The site on elongation factor P posed a mixed chemical problem. Its strands displayed tyrosine, leucine and methionine side chains among polar and acidic ones, so a binder had to cover nonpolar surface while accommodating groups that are costly to remove from water.

The target sequence was: MAALIEAISIKRKMFFEFEDTPFHCLDAEVSTPTARGGQTLVRLKMRNLITRAVFDKTFKAGDKFKEPDLVMVQASYLYSDGDGSHFMDQESYETLTLDGEMVGDALDFLVEGAIIQIQKFNGNPIGLQLPTHVELEVTYTEPGARGDTASGNVTKPAKLETGIEIRVPLFIKEGEKVKVSTETREFAGRA

The 90-residue minibinder started as: GRRMSKKEKEEMEKRLRKLIRKVMLEGISEEALEELKSLNEEKFKLLLPAVAKESTKLAKEIGDKEKKKKANKQAMKALKLARKAIRERQ

Folding the sequences together gives this model.
């Protein structure tokens, strides 16, 4: 039998299962009634981890919820097609498929074999997390002028192997691997 | 470049699945290496789902965790070799 948690014990950042769906508590407010005969209530601001929708719902303090089966796993990127983006779970070595909404712009940073984290609920993928930096090869950039080390603040466009374009220092050459911040989409150093 | 027909793609996919299965079970032979290095972009795009299908199939067939890990490492190495060869010809 799965462990149960009461609504009154749910705090910010906790996870709980409601209607067979995993939720993340964003805020919890306990209210004790001023009227005689009232019940202690808990108002939860809660995010559906599958749809990302946010709800405000009120529960009785004693209402019970299951703890959700949530795990983070490492997975390697394989490829994308019309059915979604396909990854290999590094623990089970089975293929996981994430739809375009789950993946979003993450494909701008993924080459075959790249390792990322996938969140699973009851064994099914519900989201992914990129590393903060990735190394990507420059496929095209114009040559910098010889001796341009003194102009290190000047940048030029560079196309990367995933198809995106970023600004890089003039000393960066075609074929070179560069670090890219997945948060800012900017050059973060030489690899 | 000339594109493969649907029938040609199906036959190539079957060949690539056999190739990658052998690589996953036995490693990369000289014969496999030559075939991997000869792939063009169109054939490489067929190799990717072949790896996914064979990996899932072998995960169900192999009970030994270390053998599964080795098989998947061999598959990833094959992908990297083929991708590198394609880029070197561009």
């Amino acid at each position: 039998m799965a462990a149960l948690i009461e609504a009154i014990s749910i705090k910010r950042k906790m996870f709980f299962e409601f209607e067979d769906t995993p939720f993340h508590c964003l805020d919890a407010e306990v209210s004790t009634p001023t009227a005689r005969g009232g019940q202690t209530l808990v108002r939860l601001k809660m995010r559906n981890l599958i749809t990302r929708a946010v709800f405000d719902k009120t529960f009785k303090a004693g209402d019970k919820f299951k703890e959700p089966d949530l795990v983070m796993v490492q997975a390697s990127y394989l490829y994308s097609d019309g059915d979604g983006s396909h990854f290999m779970d590094q623990e089970s070595y089975e293929t996981l498929t994430l739809d375009g909404e789950m993946v979003g712009d993450a494909l701008d940073f993924l080459v075959e074999g790249a390792i990322i984290q996938i969140q699973k609920f009851n064994g099914n993928p519900i989201g992914l997390q990129l590393p903060t930096h990735v190394e990507l090869e420059v496929t095209y950039t114009e040559p910098g002028a010889r001796g341009d080390t003194a102009s290190g603040n000047v940048t030029k466009p560079a196309k990367l192997e995933t198809g995106i374009e970023i600004r890089v220092p003039l000393f960066i050459k075609e074929g070179e691997k560069v670090k890219v911040s997945t948060e800012t989409r900017e050059f973060a150093g030489r690899a | 470049g000339r594109r493969m027909s649907k029938k040609e793609k199906e036959e190539m996919e079957k060949r690539l699945r056999k190739l990658i299965r052998k690589v996953m079970l036995e490693g990369i032979s000289e014969e496999a290496l030559e075939e991997l290095k000869s792939l063009n972009e169109e054939k490489f795009k067929l190799l990717l789902p072949a790896v996914a299908k064979e990996s899932t199939k072998l995960a169900k067939e192999i009970g030994d965790k270390e053998k599964k890990k080795k098989a998947n490492k061999q598959a990833m190495k094959a992908l990297k070799l083929a991708r590198k060869a394609i880029r070197e010809r561009q």

All structures and binding effects described here came from prediction, and none was measured. In the starting model, binder helices 3 and 4 lay against target L78, Y79, M88, Y93 and T95, with salt bridges to target E112 and E137. Each trial made substitutions in the parent sequence, meaning the best binder up to that point, and was compared with it.

Trial 1 changed A to L at position 52 and K to R at position 69. The backbone of binder A52 had hydrogen-bonded to target T95, while binder K69 had rested against target Y93. The variant underperformed in silico. No reliable pose emerged, so contacts could not explain the result.

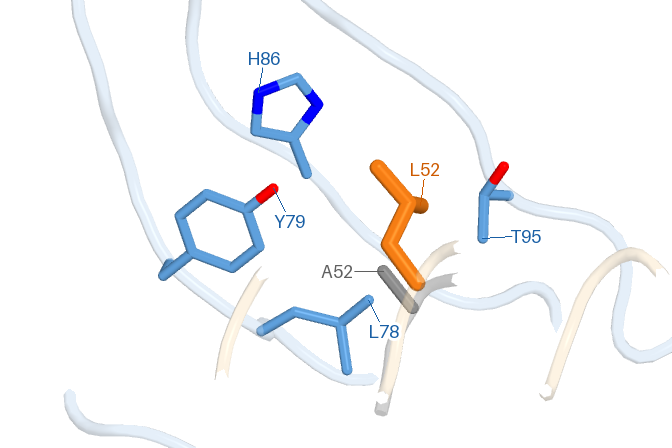
A to L at position 52 near target L78, Y79, H86 and T95, with the old side chain gray, the new one orange and target residues blue. The close-ups each come from a single predicted structure, whose polar contacts are dashed; the text follows the consensus of the predictions, so the two can differ.

Trial 2 substituted P to N at position 49 and S to A at position 55, both in helix 3. The proline had touched target Y79, and the serine had hydrogen-bonded to the backbone of target Y93. This was a poorer predicted binder. Its placement was uncertain, and neither substitution could be singled out.

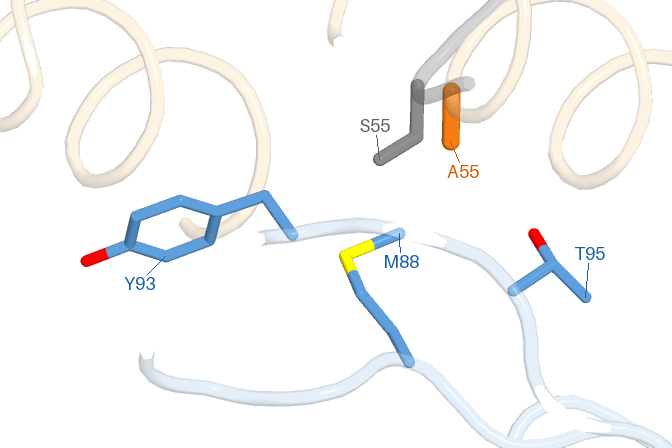
S to A at position 55, with target M88, Y93 and T95.

Trial 3 altered two neighbors of target Y93, with S to N at position 55 and K to L at position 69. The pair underperformed in silico, leaving no dependable model from which to infer a cause.

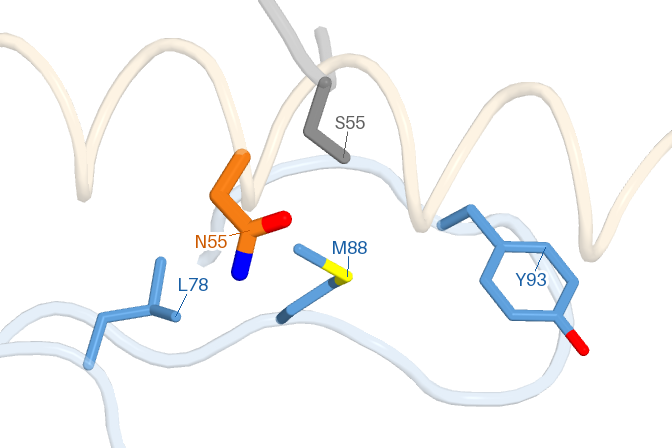
S to N at position 55, overlaid on the parent pose beside target L78, M88 and Y93.

Trial 4 combined L to I at position 48 with A to G at position 52. The leucine had contacted target Y79 and E112, and the alanine target T95. A poorer predicted binder resulted. Its pose was unresolved, though both replacements favor helices less and may have loosened helix 3.

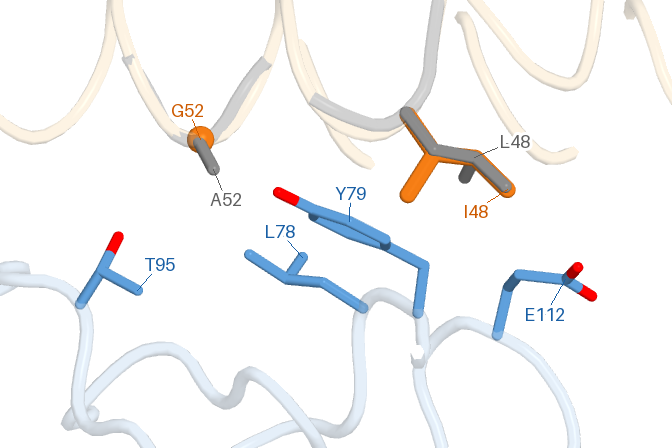
L to I at position 48 and A to G at position 52, overlaid on the parent pose beside target L78, Y79, T95 and E112.

Trial 5 introduced P to K at position 49 and N to F at position 72. The proline had lain against target Y79, and the asparagine, in helix 4, against target M88 and Y93. The variant was a far better predicted binder and became the parent sequence. Binder K49 kept the tyrosine contact and F72 covered target M88, Q90 and Y93, although binder S55 lost its hydrogen bond and K69 its packing. Burial of an aromatic ring or removal of a helical proline could each have helped.

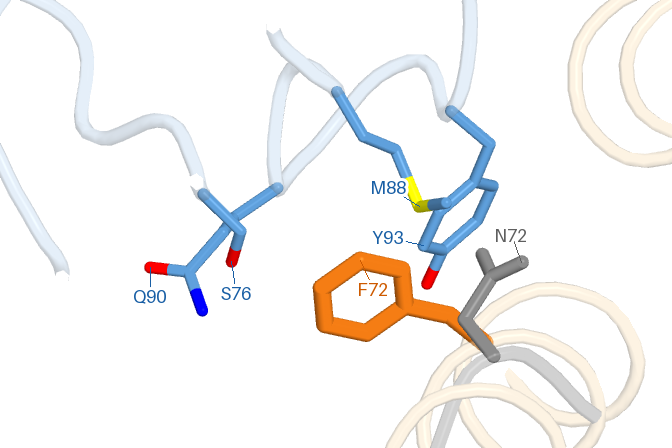
N to F at position 72, with target S76, M88, Q90 and Y93.

Trial 6 changed A to W at position 52 and R to H at position 83. The alanine backbone had bonded to target T95, and the arginine, in helix 4, had formed a salt bridge with target E112. The design underperformed in silico. It adopted a different pose, with binder W52 on target M88, Q90 and I115, and binder H83 contacting target H86 and hydrogen-bonding to target Y79. Added bulk or the lost charge pair may have displaced it.

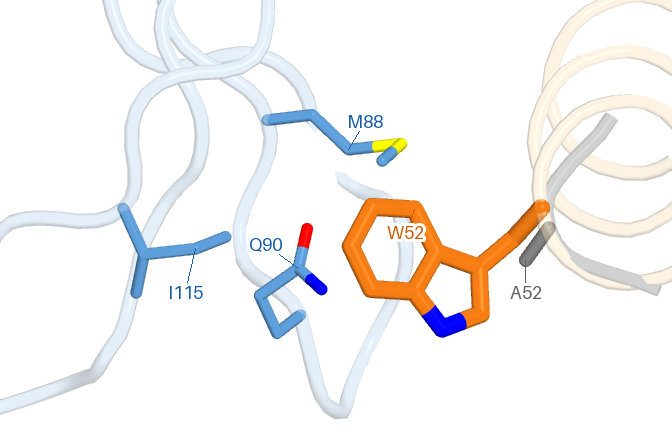
A to W at position 52 near target M88, Q90 and I115, with the old binder overlaid on the new pose.

Trial 7 paired A to G at position 59 with R to N at position 87. The helix 3 alanine had touched target Y93, while the helix 4 arginine had bridged to target E137 and E161, near the like-charged K177. This proved a poorer predicted binder. Neither replacement held a lasting contact, suggesting that the packing, the salt bridges or both had been useful.

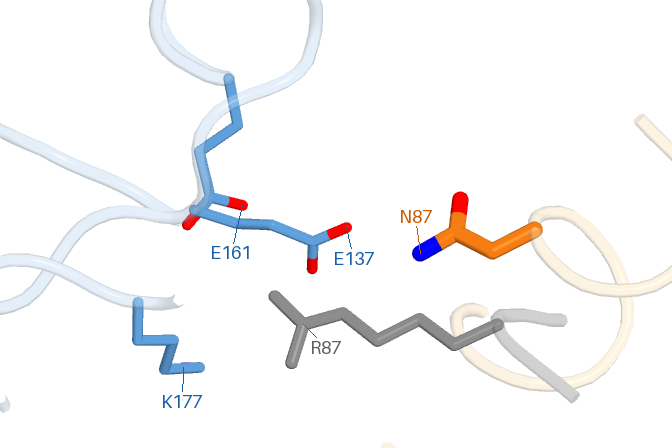
R to N at position 87, with target E137, E161 and K177.

Trial 8 substituted M to Q at position 76 and R to Y at position 83, both in helix 4. The methionine had grazed target S76 and G113, and the arginine had paired with target E112. The variant underperformed by a wide margin in silico and could not be placed reliably. Removal of the arginine's charge, shared with trial 6, was a possible cause but was not tested alone.

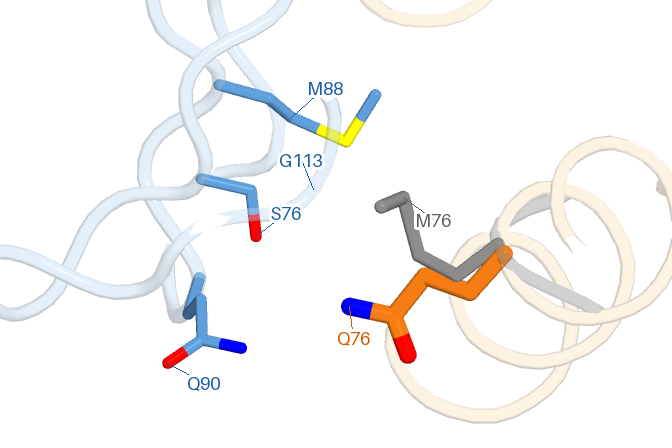
M to Q at position 76, overlaid on the parent pose beside target S76, M88, Q90 and G113.

Trial 9 made one substitution, F to Q at position 72, where the ring had covered target M88, Q90 and Y93. The result was a far poorer predicted binder. Glutamine reached the same residues and added a hydrogen bond to target Q90, which implied that a polar bond could not replace the ring's broad nonpolar face.

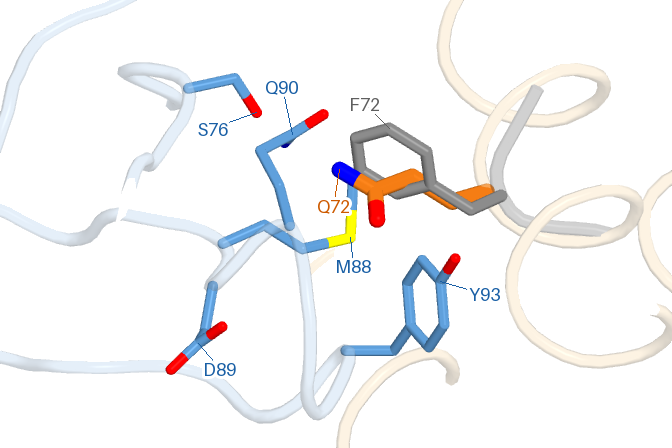
F to Q at position 72, with target S76, M88, D89, Q90 and Y93.

Trial 10 changed K to Y at position 49, where lysine had leaned on target Y79. In silico, it underperformed the parent sequence. The new ring only brushed that tyrosine, perhaps because it could not settle where the slimmer lysine had lain.

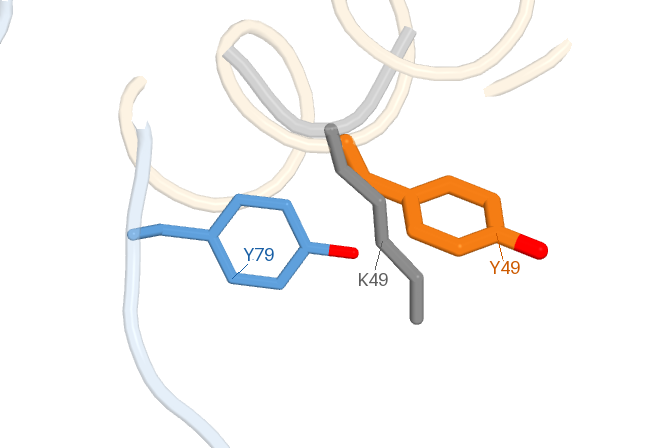
K to Y at position 49, with target Y79.

Trial 11 substituted L to V at position 79, a helix 4 site in marginal contact with target L78. The variant outperformed the parent sequence in silico and replaced it. Valine packed against target E112, binder F72 reached target S76, and binder K65 formed a salt bridge with target E91. Binder A52 and T56 lost their hydrogen bonds to target T95, the threonine bonding instead to the backbone of target Y93. The shorter side chain probably let the helices reseat.

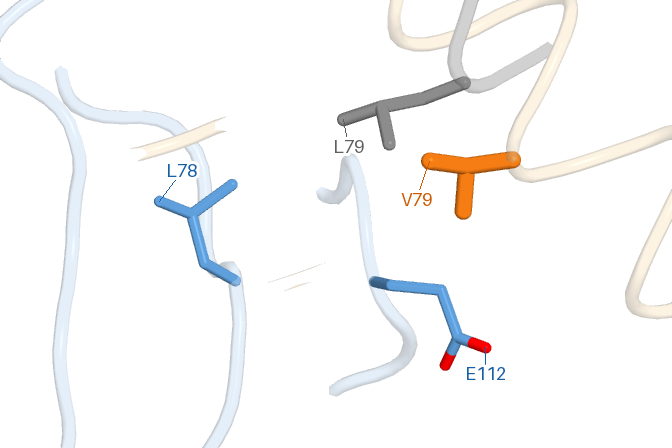
L to V at position 79, with target L78 and E112.

Trial 12 combined S to M at position 55 with K to R at position 68. The serine had touched target M88, and the helix 4 lysine target Y93. This was a better predicted binder, and both substitutions were carried forward. Binder M55 spanned target M88 and Y93, while the arginine stayed on that tyrosine. Wider coverage of the patch may have helped, though the two effects were not separated.

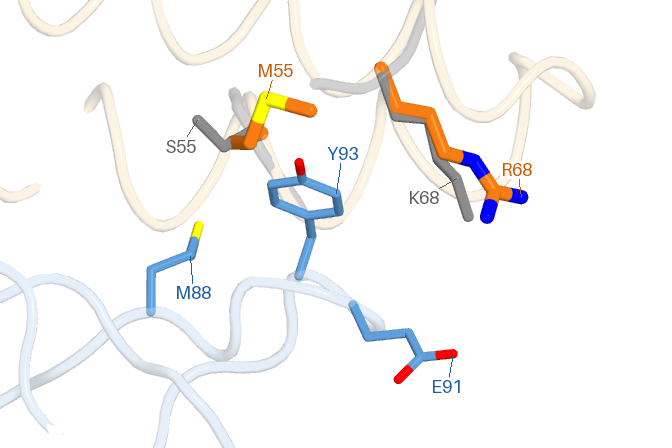
S to M at position 55 and K to R at position 68, with target M88, E91 and Y93.

Trial 13 introduced R to E at position 17 and K to R at position 45. Binder R17, in helix 1, had made no persistent target contact, whereas K45, in helix 3, had hydrogen-bonded to the backbone of target S80. Predicted binding was about unchanged, and the parent sequence stayed. Binder E17 remained unengaged and R45 merely skimmed target S80, suggesting that the bond contributed little.

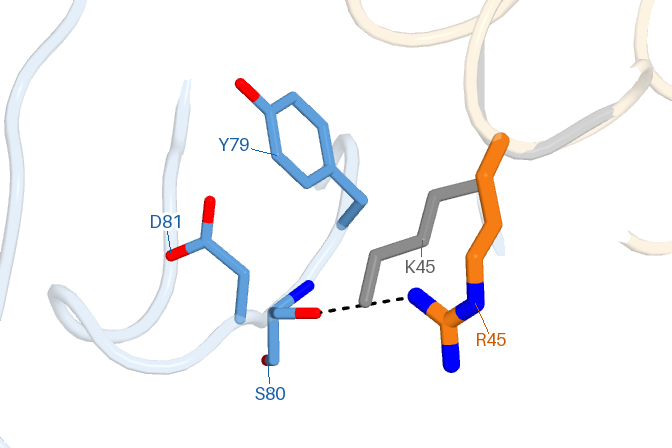
K to R at position 45, with target Y79, S80 and D81.

Trial 14 changed L to Q at position 48 and K to V at position 69. The leucine had contacted target Y79 and E112, and the lysine had grazed target Y93. The variant roughly matched the parent sequence in silico and was not kept. Valine still grazed target Y93, while glutamine retained target Y79 and hydrogen-bonded to E112. That bond may have offset the lost packing of binder F44 on target E112 and binder M76 on target L78.

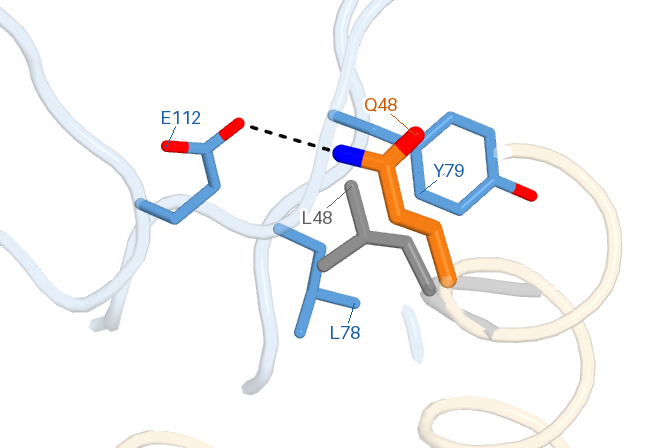
L to Q at position 48, with target L78, Y79 and E112.

Trial 15 substituted V to M at position 79, where valine had rested on target E112. It yielded a poorer predicted binder. Methionine kept that contact, but binder M76 lost its packing against target L78 and E112. As with leucine, a longer side chain seemed to hinder the seating of helix 4.

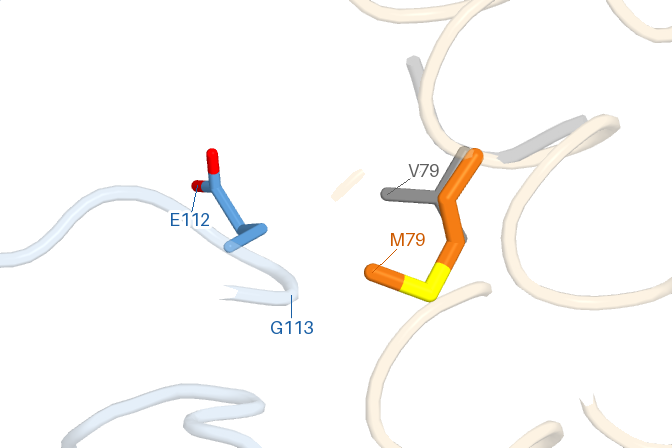
V to M at position 79, with target E112 and G113.

Trial 16 paired F to Y at position 72 with M to I at position 76. The phenylalanine had contacted target S76, L78, M88, Q90 and Y93, and the methionine target L78 and E112. The design performed comparably in silico and was not adopted. Tyrosine preserved the ring's contacts and hydrogen-bonded to target S76, while isoleucine lay against target G113. Retaining an aromatic ring probably explained the tolerance.

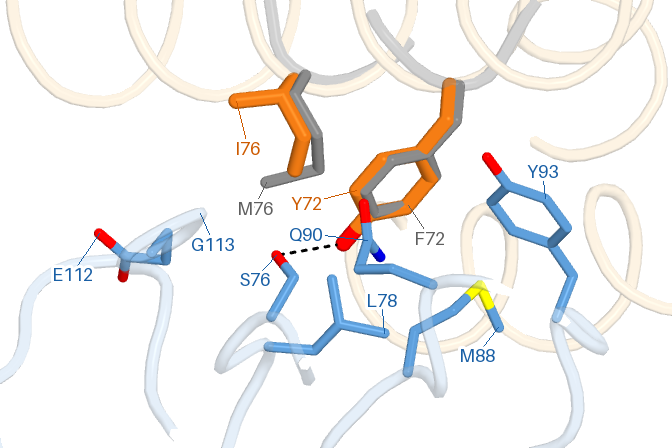
F to Y at position 72 and M to I at position 76, with target S76, L78, M88, Q90, Y93, E112 and G113.

Trial 17 changed K to Q at position 45 and M to A at position 55. The lysine had bonded to the backbone of target S80, and the methionine had spanned target M88 and Y93. Predicted binding held about level, leaving the parent sequence in place. Glutamine brushed target Y79, alanine kept only target M88, and binder R68 lost its packing on target Y93. The methionine therefore appeared dispensable in this combination.

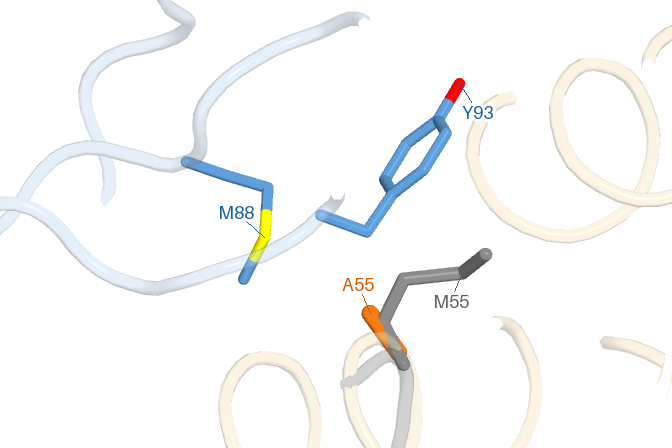
M to A at position 55, with target M88 and Y93.

The best design overall came from trial 12 and was a far better predicted binder than the start. It carried K49, M55, R68, F72 and V79 in the sequence: GRRMSKKEKEEMEKRLRKLIRKVMLEGISEEALEELKSLNEEKFKLLLKAVAKEMTKLAKEIGDKEKRKKAFKQAMKAVKLARKAIRERQ

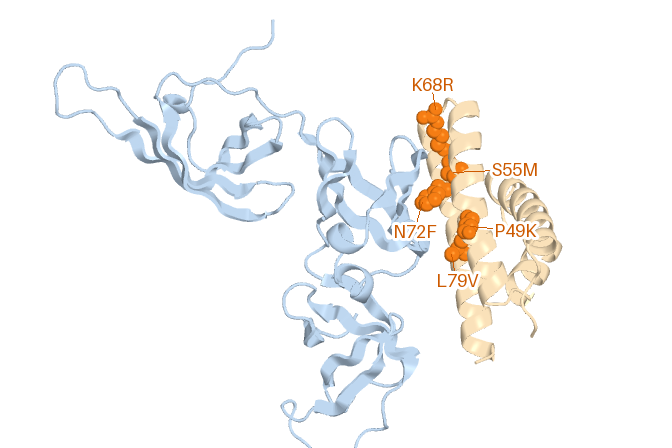
The final complex, with the target pale blue, the binder pale orange and side chains that differ from the start as orange spheres.

The predictions most clearly favored an aromatic ring at binder position 72, covering the patch around target M88 and Y93, and a compact valine at position 79 beside target E112. In the best model, binder M55, A59 and R68 also packed around target Y93, whose backbone hydrogen-bonded to binder T56. Binder L48 and K49 covered target Y79, and binder K65, R83 and R87 supplied positive charges for target E91, E112 and E161, respectively. Binder positions 45, 48 and 55 tolerated some variation. The predictions disfavored glutamine at position 72, longer side chains at 79 and tyrosine at 49. On the weaker evidence of paired substitutions, they also favored keeping alanine at 52 and arginine at 83 and 87, and avoiding glycine in helix 3.